Fitting a helical minibinder to a ribonucleotide reductase stimulatory protein

A surface that mixes nonpolar side chains, backbone groups and charges makes competing demands on a binder. Covering the nonpolar parts displaces water favorably, but any polar group buried along with them needs a new partner. The site considered here, on a ribonucleotide reductase stimulatory protein, poses this problem.

Target sequence: MQLVYFSGTGVTKRIAWRFDGRSLKEYDGGEYVLLFPSYGAPGQGLIPQPVQRFLEKHSGNLRAVAGVGNVTFGPDFCRGAEQVARHYNVPLLAAIDVHAQRHELDKIKRFLEGEKVESILPGA

Starting binder, 85 residues: SLMEEFEALMREMYRVFAELKKLDPDDPEAIRKRQRLYNIAMRLLRILERLPESDRARAERLLTQAEIAMRGYIAAARAAQAARQ

The target presents V71, T72 and F73 on a short helix, followed by a loop from G74 to F77. Nearby are the helical residues R79 and E82, a strand carrying A95 and D97, and a loop carrying H99 and Q101. The binder meets this surface with its second and third helices. All structures and changes in binding described here come from computation, and none has been measured. Each round mutates the working design, the best sequence up to that point, and is compared with it.

In round 1, R78→L greatly weakens predicted binding. The binder's R78, on helix 3, packs against the target's P75, hydrogen bonds to the backbone of P75 and F77, and forms a salt bridge with E82, despite lying near the positive R79. Leucine's side chain can supply neither hydrogen bonds nor charge, which probably explains why the variant has no reliable modelled pose.

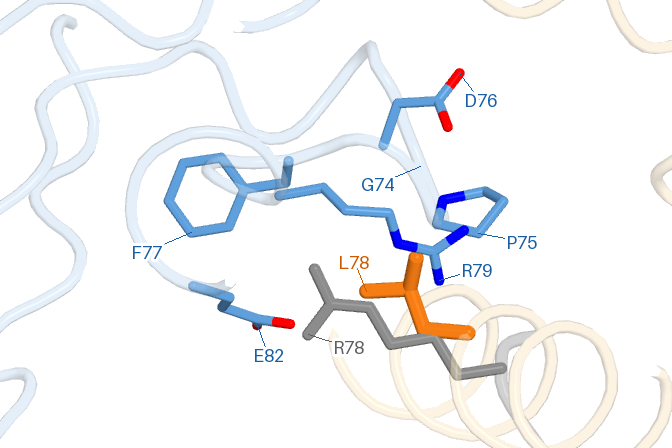
R78→L on the earlier pose near target P75, F77 and E82, with the old side chain gray, the new one orange and target residues blue. Here and below, any dashes link polar atoms that lie close in one sampled model; the discussion ignores those that don't recur across predictions.

Round 2 makes Y73→Q/I74→S, and the predicted bond with the target is weaker than in the working design. On helix 3, Y73 only grazes the target's G74 and P75, whereas I74 packs against its V71, G74 and F77. The variant cannot be placed with confidence. A small, polar serine would cover that nonpolar patch poorly, though the two mutations are not tested apart.

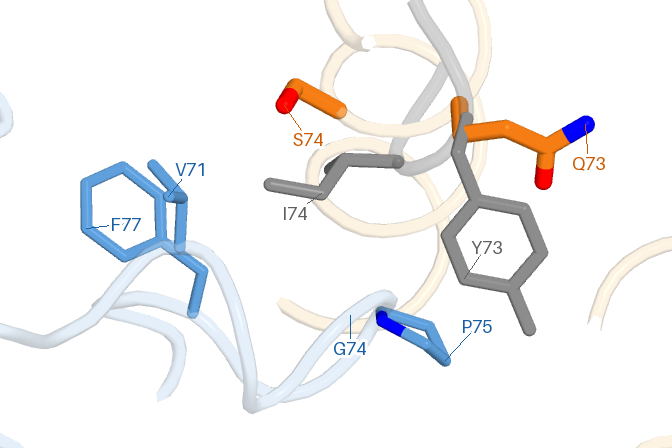
Y73→Q/I74→S on the earlier pose, beside target V71, G74, P75 and F77.

The mutation in round 3, A41→S, seems to help predicted binding a great deal. Alanine at this helix 2 position scarcely reaches the target's T72. Serine adds a hydroxyl that hydrogen bonds to the target's N70, so the gain plausibly comes from finding a polar partner with little added bulk. S41 enters the working design.

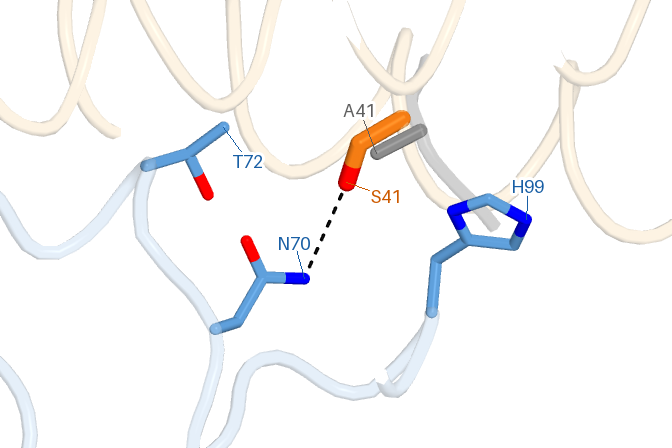
A41→S with target N70, T72 and H99.

In round 4, L45→Y/E67→G/Y73→E sharply weakens computed binding. The binder's E67, on helix 3, packs against the target's V71, D97 and Q101 and hydrogen bonds to Q101, although it lies near the like charges of D97 and E104. L45 brushes target V98, and Y73 rests on target G74. Glycine removes the side chain at 67 and tends to destabilize helices, but with no dependable pose, any of the three mutations could be responsible.

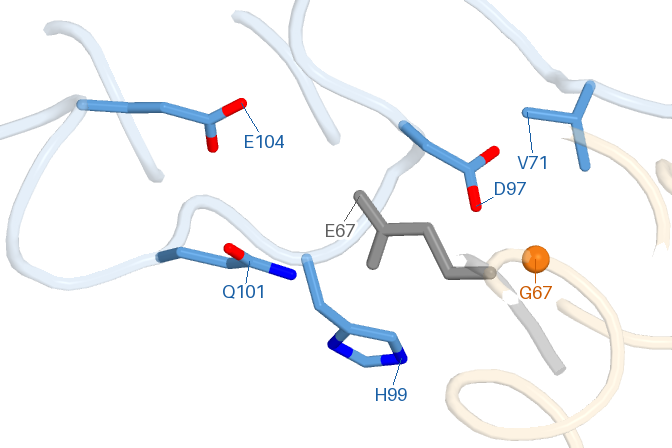
E67→G with target V71, D97, Q101 and E104.

In the E60→N/M70→F/R71→F variant of round 5, the predicted bond is much weaker than in the working design. E60 has no steady contact, but M70 packs against the target's V71 and T72. The binder's R71 lies on target V71 and F77, hydrogen bonds to the backbone of A95 and pairs with E104. No convincing pose emerges. Rigid rings may fit badly where flexible chains lay, and phenylalanine cannot replace arginine's polar bonds.

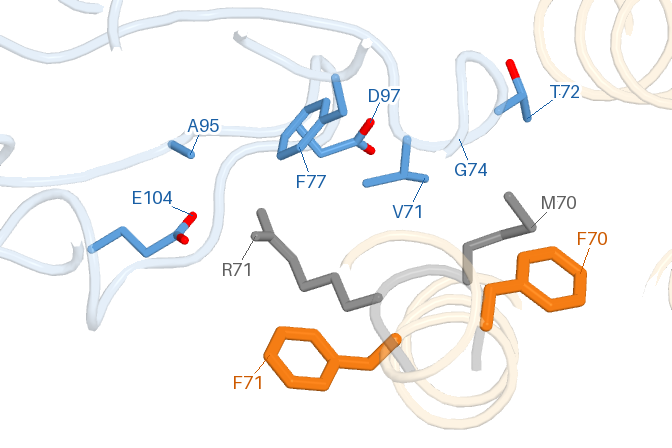
M70→F/R71→F on the earlier pose, near target V71, T72, F77, A95 and E104.

Round 6 brings L37→I/E67→K, which seems to hurt predicted binding badly. K67 forms a salt bridge with the target's D97, but the binder shifts. Residue 37, on helix 2, moves from target T72 to P75, and I74 also reaches P75. Meanwhile R71 loses its bonds to target A95 and E104, and Y73 leaves target G74. The new charge pair apparently fails to repay these losses, and either mutation could have caused the shift.

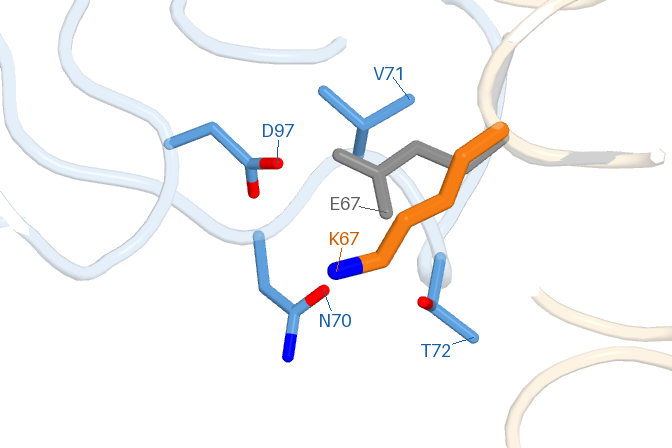
E67→K near target V71, T72 and D97, with the old binder laid onto the new pose.

In round 7, L45→I/R78→I strongly weakens predicted binding. L45 makes only a glancing contact with the target's V98, while R78 holds the backbone of P75 and F77 and the charge of E82. The variant has no trustworthy pose. The result echoes round 1 and fits a need for arginine's polar tip, although I45 may contribute.

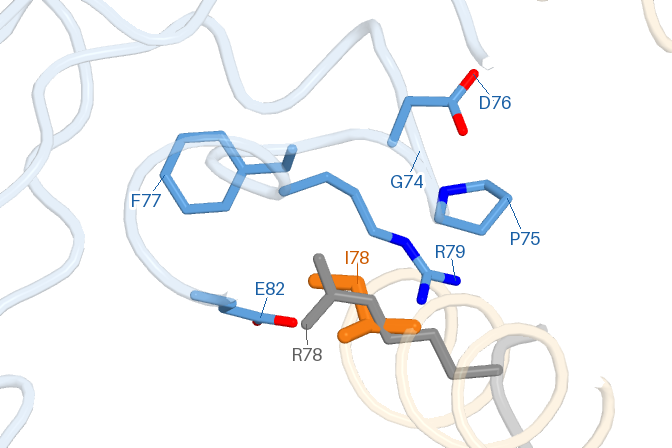
R78→I on the earlier pose, near target P75, F77, R79 and E82.

With R34→F/E67→Q/R71→E in round 8, the modelled bond is far weaker than in the working design. R34, on helix 2, packs against the target's P75. Glutamine at 67 removes a negative charge near target D97, but glutamate at 71 puts one where arginine paired with E104 and donated a hydrogen bond to A95. The pose is uncertain, so this charge reversal is only a likely suspect.

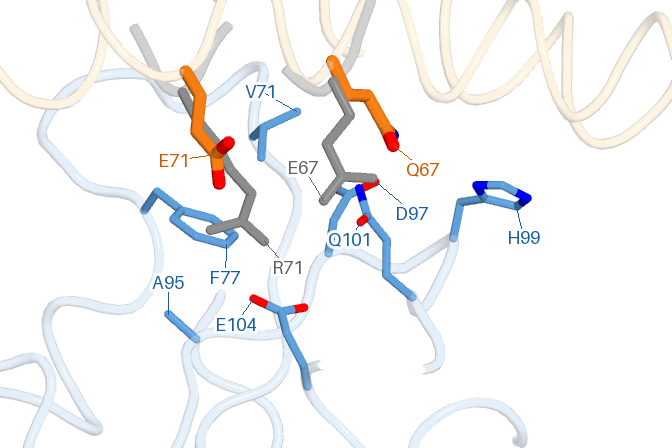
E67→Q/R71→E on the earlier pose, near target A95, D97 and E104.

The round 9 combination, S41→Y/L44→Q/E67→K, seems to help predicted binding. Y41 gives up serine's hydrogen bond to the target's N70, but packs against N70, T72 and D97 and hydrogen bonds to D97. K67 keeps the packing on target V71, D97 and Q101, forms a salt bridge with D97 and hydrogen bonds to the backbone of H99. The binder's E60 also gains a hydrogen bond to H99, while residue 44 has no steady contact in either form.

Both Y41 and K67 plausibly suit the aspartate, though neither is tested alone. Since E67→K also appeared in round 6, its value may depend on the surrounding residues. All three mutations are carried forward.

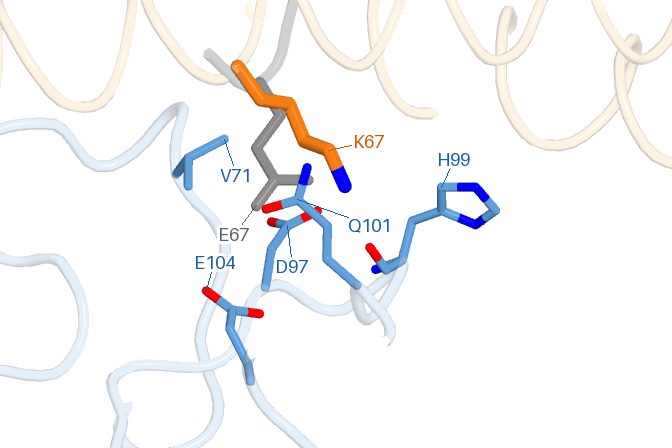
E67→K with target V71, D97, H99 and Q101.

In round 10, Y38→F/Y41→L/M42→K markedly weakens expected binding. On helix 2, Y38 packs against the target's N70 and F73, Y41 bonds to D97, and M42 barely meets N70. The mutations remove both tyrosine hydroxyls and the ring at 41, and add a charge. No pose is well supported, but losing the bond to D97 is one reasonable explanation.

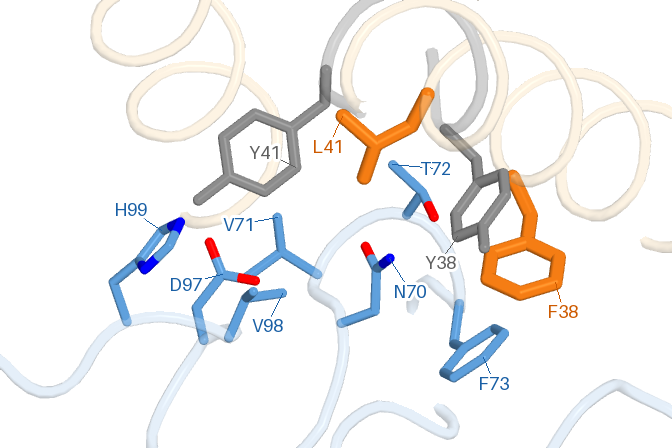
Y38→F/Y41→L with target N70, T72, F73 and D97.

In the L63→K variant of round 11, the predicted bond is much weaker than in the working design. L63, on helix 3, hardly touches the target's H99, yet the variant cannot be positioned reliably. So light a contact does not explain the loss. Leucine may support the binder's own fold, or a charge may be unwelcome here.

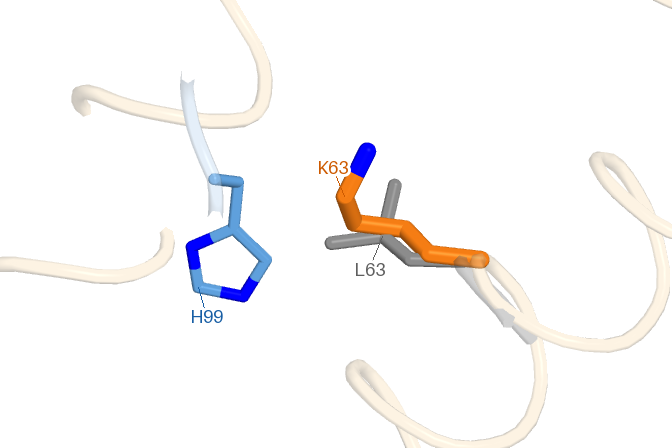
L63→K on the earlier pose, beside target H99.

Round 12 introduces L48→H/K67→N, which seems to help computed binding. Residue 48, on helix 2, only skims the target's H99 before and after. N67 trades lysine's salt bridge for a hydrogen bond to target D97 and still packs on Q101, but gives up V71 and the H99 backbone. Y41 exchanges its contact with target N70 for one with V71, and the binder's E60 and L63 now pack against H99. The shorter side chain may let its neighbors settle closer, although H48 could share the credit. Both mutations join the working design.

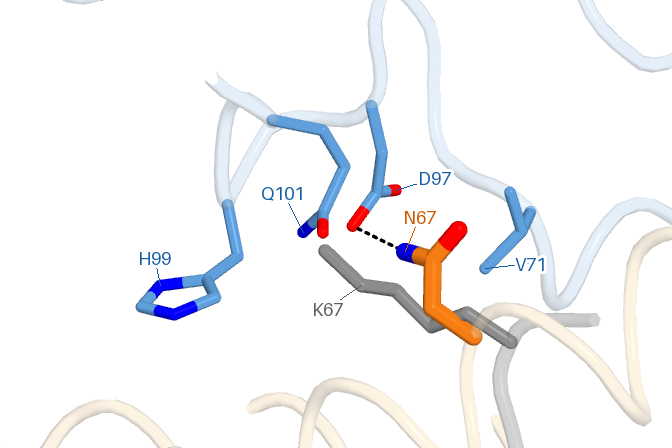
K67→N with target V71, D97, H99 and Q101.

In round 13, R34→Q/M70→W/R78→V greatly weakens predicted binding. Q34 merely brushes the target from T72 to P75, where arginine packed on P75, and W70 keeps methionine's contacts with V71 and T72. V78 still touches target P75 but loses the backbone hydrogen bonds and the salt bridge to E82. The binder shifts, drawing its R71 off target V71 and its Y73 off target G74. Nonpolar contact again appears insufficient at 78, though the other mutations cloud the comparison.

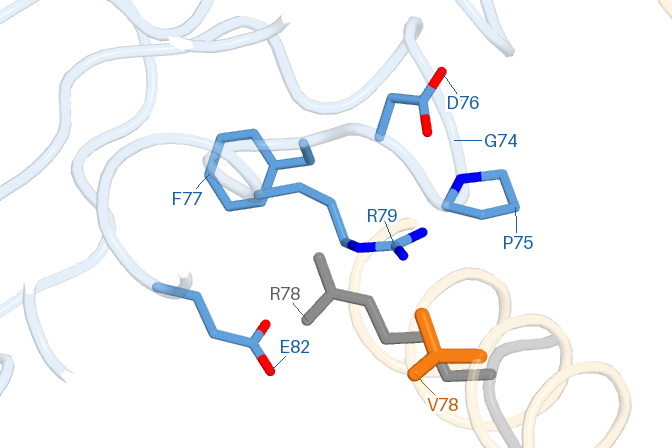
R78→V with target P75, F77, R79 and E82.

With Q35→L/R71→L/R78→W in round 14, the expected bond is far weaker than in the working design. Residue 35 has no steady contact either way. L71 preserves the packing on the target's V71 and F77 but cannot bond to A95. W78 hydrogen bonds to the backbone of P75 and reaches I120, but loses F77 and E82. The pose shifts, and Y41, N67 and Q81 lose contact with target V71, Q101 and P75, respectively. The two arginines may help fix the binder's orientation.

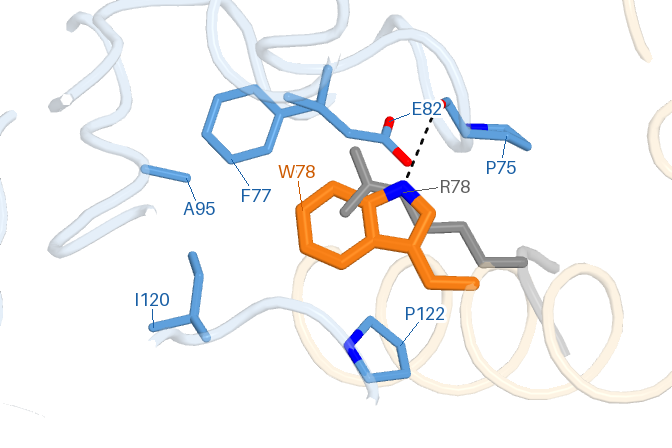
R78→W near target P75, F77, E82 and I120, with the old binder laid onto the new pose.

The pair in round 15, Y41→K/I74→V, seems to hurt predicted binding. K41 hydrogen bonds to the target's N70, packs on T72 and forms a salt bridge with D97, while V74 stays on target G74 and F77. Both positions, however, lose contact with target V71. Leaving that valine less covered may cost more than the new polar bonds return.

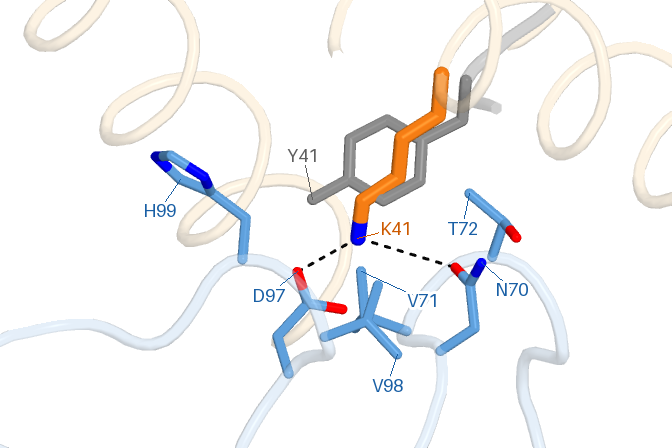
Y41→K with target N70, V71, T72 and D97.

In round 16, N67→H substantially weakens modelled binding. Histidine keeps a hydrogen bond to the target's D97 and packs against V71, D97 and H99 in place of Q101. Y41 leaves target V71 and T72 for V98 and H99, hydrogen bonding to the latter, and Y38 loses target N70. Because this mutation stands alone, the loss belongs to it, probably because the ring displaces Y41. New contacts need not make up for those they disturb.

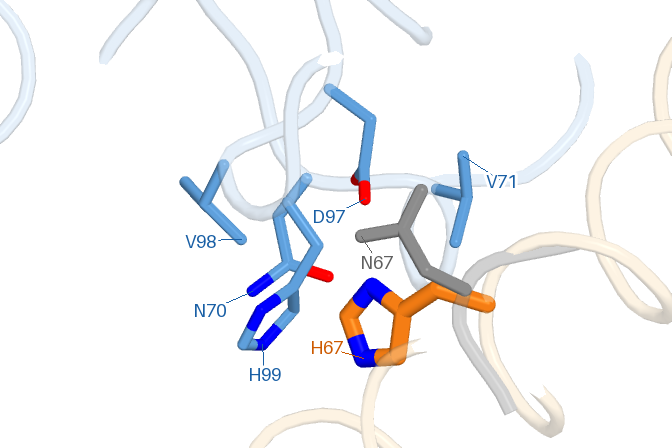
N67→H near target V71, D97 and H99, with the old binder laid onto the new pose.

In the R71→H/I74→W/R78→W variant of round 17, the predicted bond is much weaker than in the working design. These helix 3 positions previously covered the target's V71, G74, P75 and F77 and bonded to its backbone and E82. No credible pose is found. Three rings on successive turns may crowd the surface while removing the arginines' polar bonds, but their effects cannot be separated.

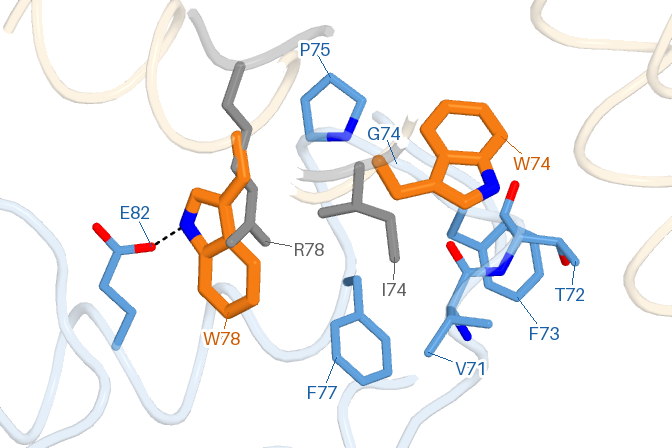
I74→W/R78→W with target V71, G74, P75, F77 and E82.

The best design is the one from round 12, which differs from the start by A41→Y/L44→Q/L48→H/E67→N. It is predicted to bind far better than the starting sequence, and its modelled interface is confident.

Final binder: SLMEEFEALMREMYRVFAELKKLDPDDPEAIRKRQRLYNIYMRQLRIHERLPESDRARAERLLTQANIAMRGYIAAARAAQAARQ

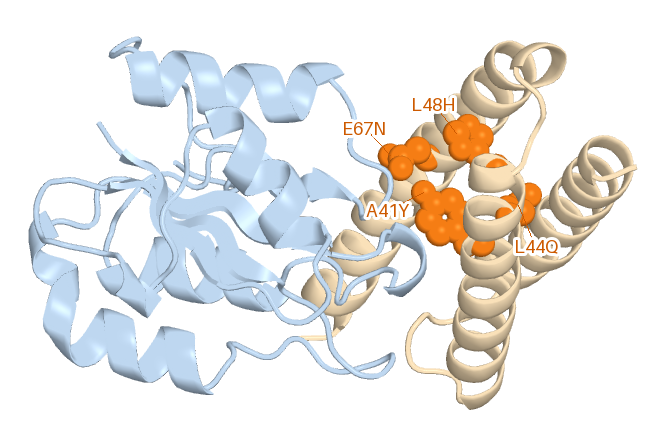
The final complex, with the target pale blue, the binder pale orange and side chains that differ from the start as orange spheres.

The predictions favor a binder that covers the target from V71 to F77 and supplies polar partners around that patch. On the binder, L37, Y38, M70 and I74 provide much of the cover, with R34, A77 and Q81 resting on target P75. Arginine is favored at 78, where it reaches the target's loop backbone and E82, and at 71, where it combines packing with a hydrogen bond to A95, although 71 is never varied alone. Near target D97, the preferred pair is a tyrosine at 41, which both packs and hydrogen bonds, and a compact asparagine at 67. The binder's L45, E60 and L63 meet target H99. Q44 and H48 have little or no contact, and their contribution remains unknown.

The predictions argue against nonpolar replacements for R78, lysine at 63 and histidine at 67. Less directly, they disfavor replacing R71 or making I74 smaller or much bulkier. A new salt bridge to D97 is no guarantee of a predicted gain, particularly when packing on the target's V71 is lost or the binder shifts.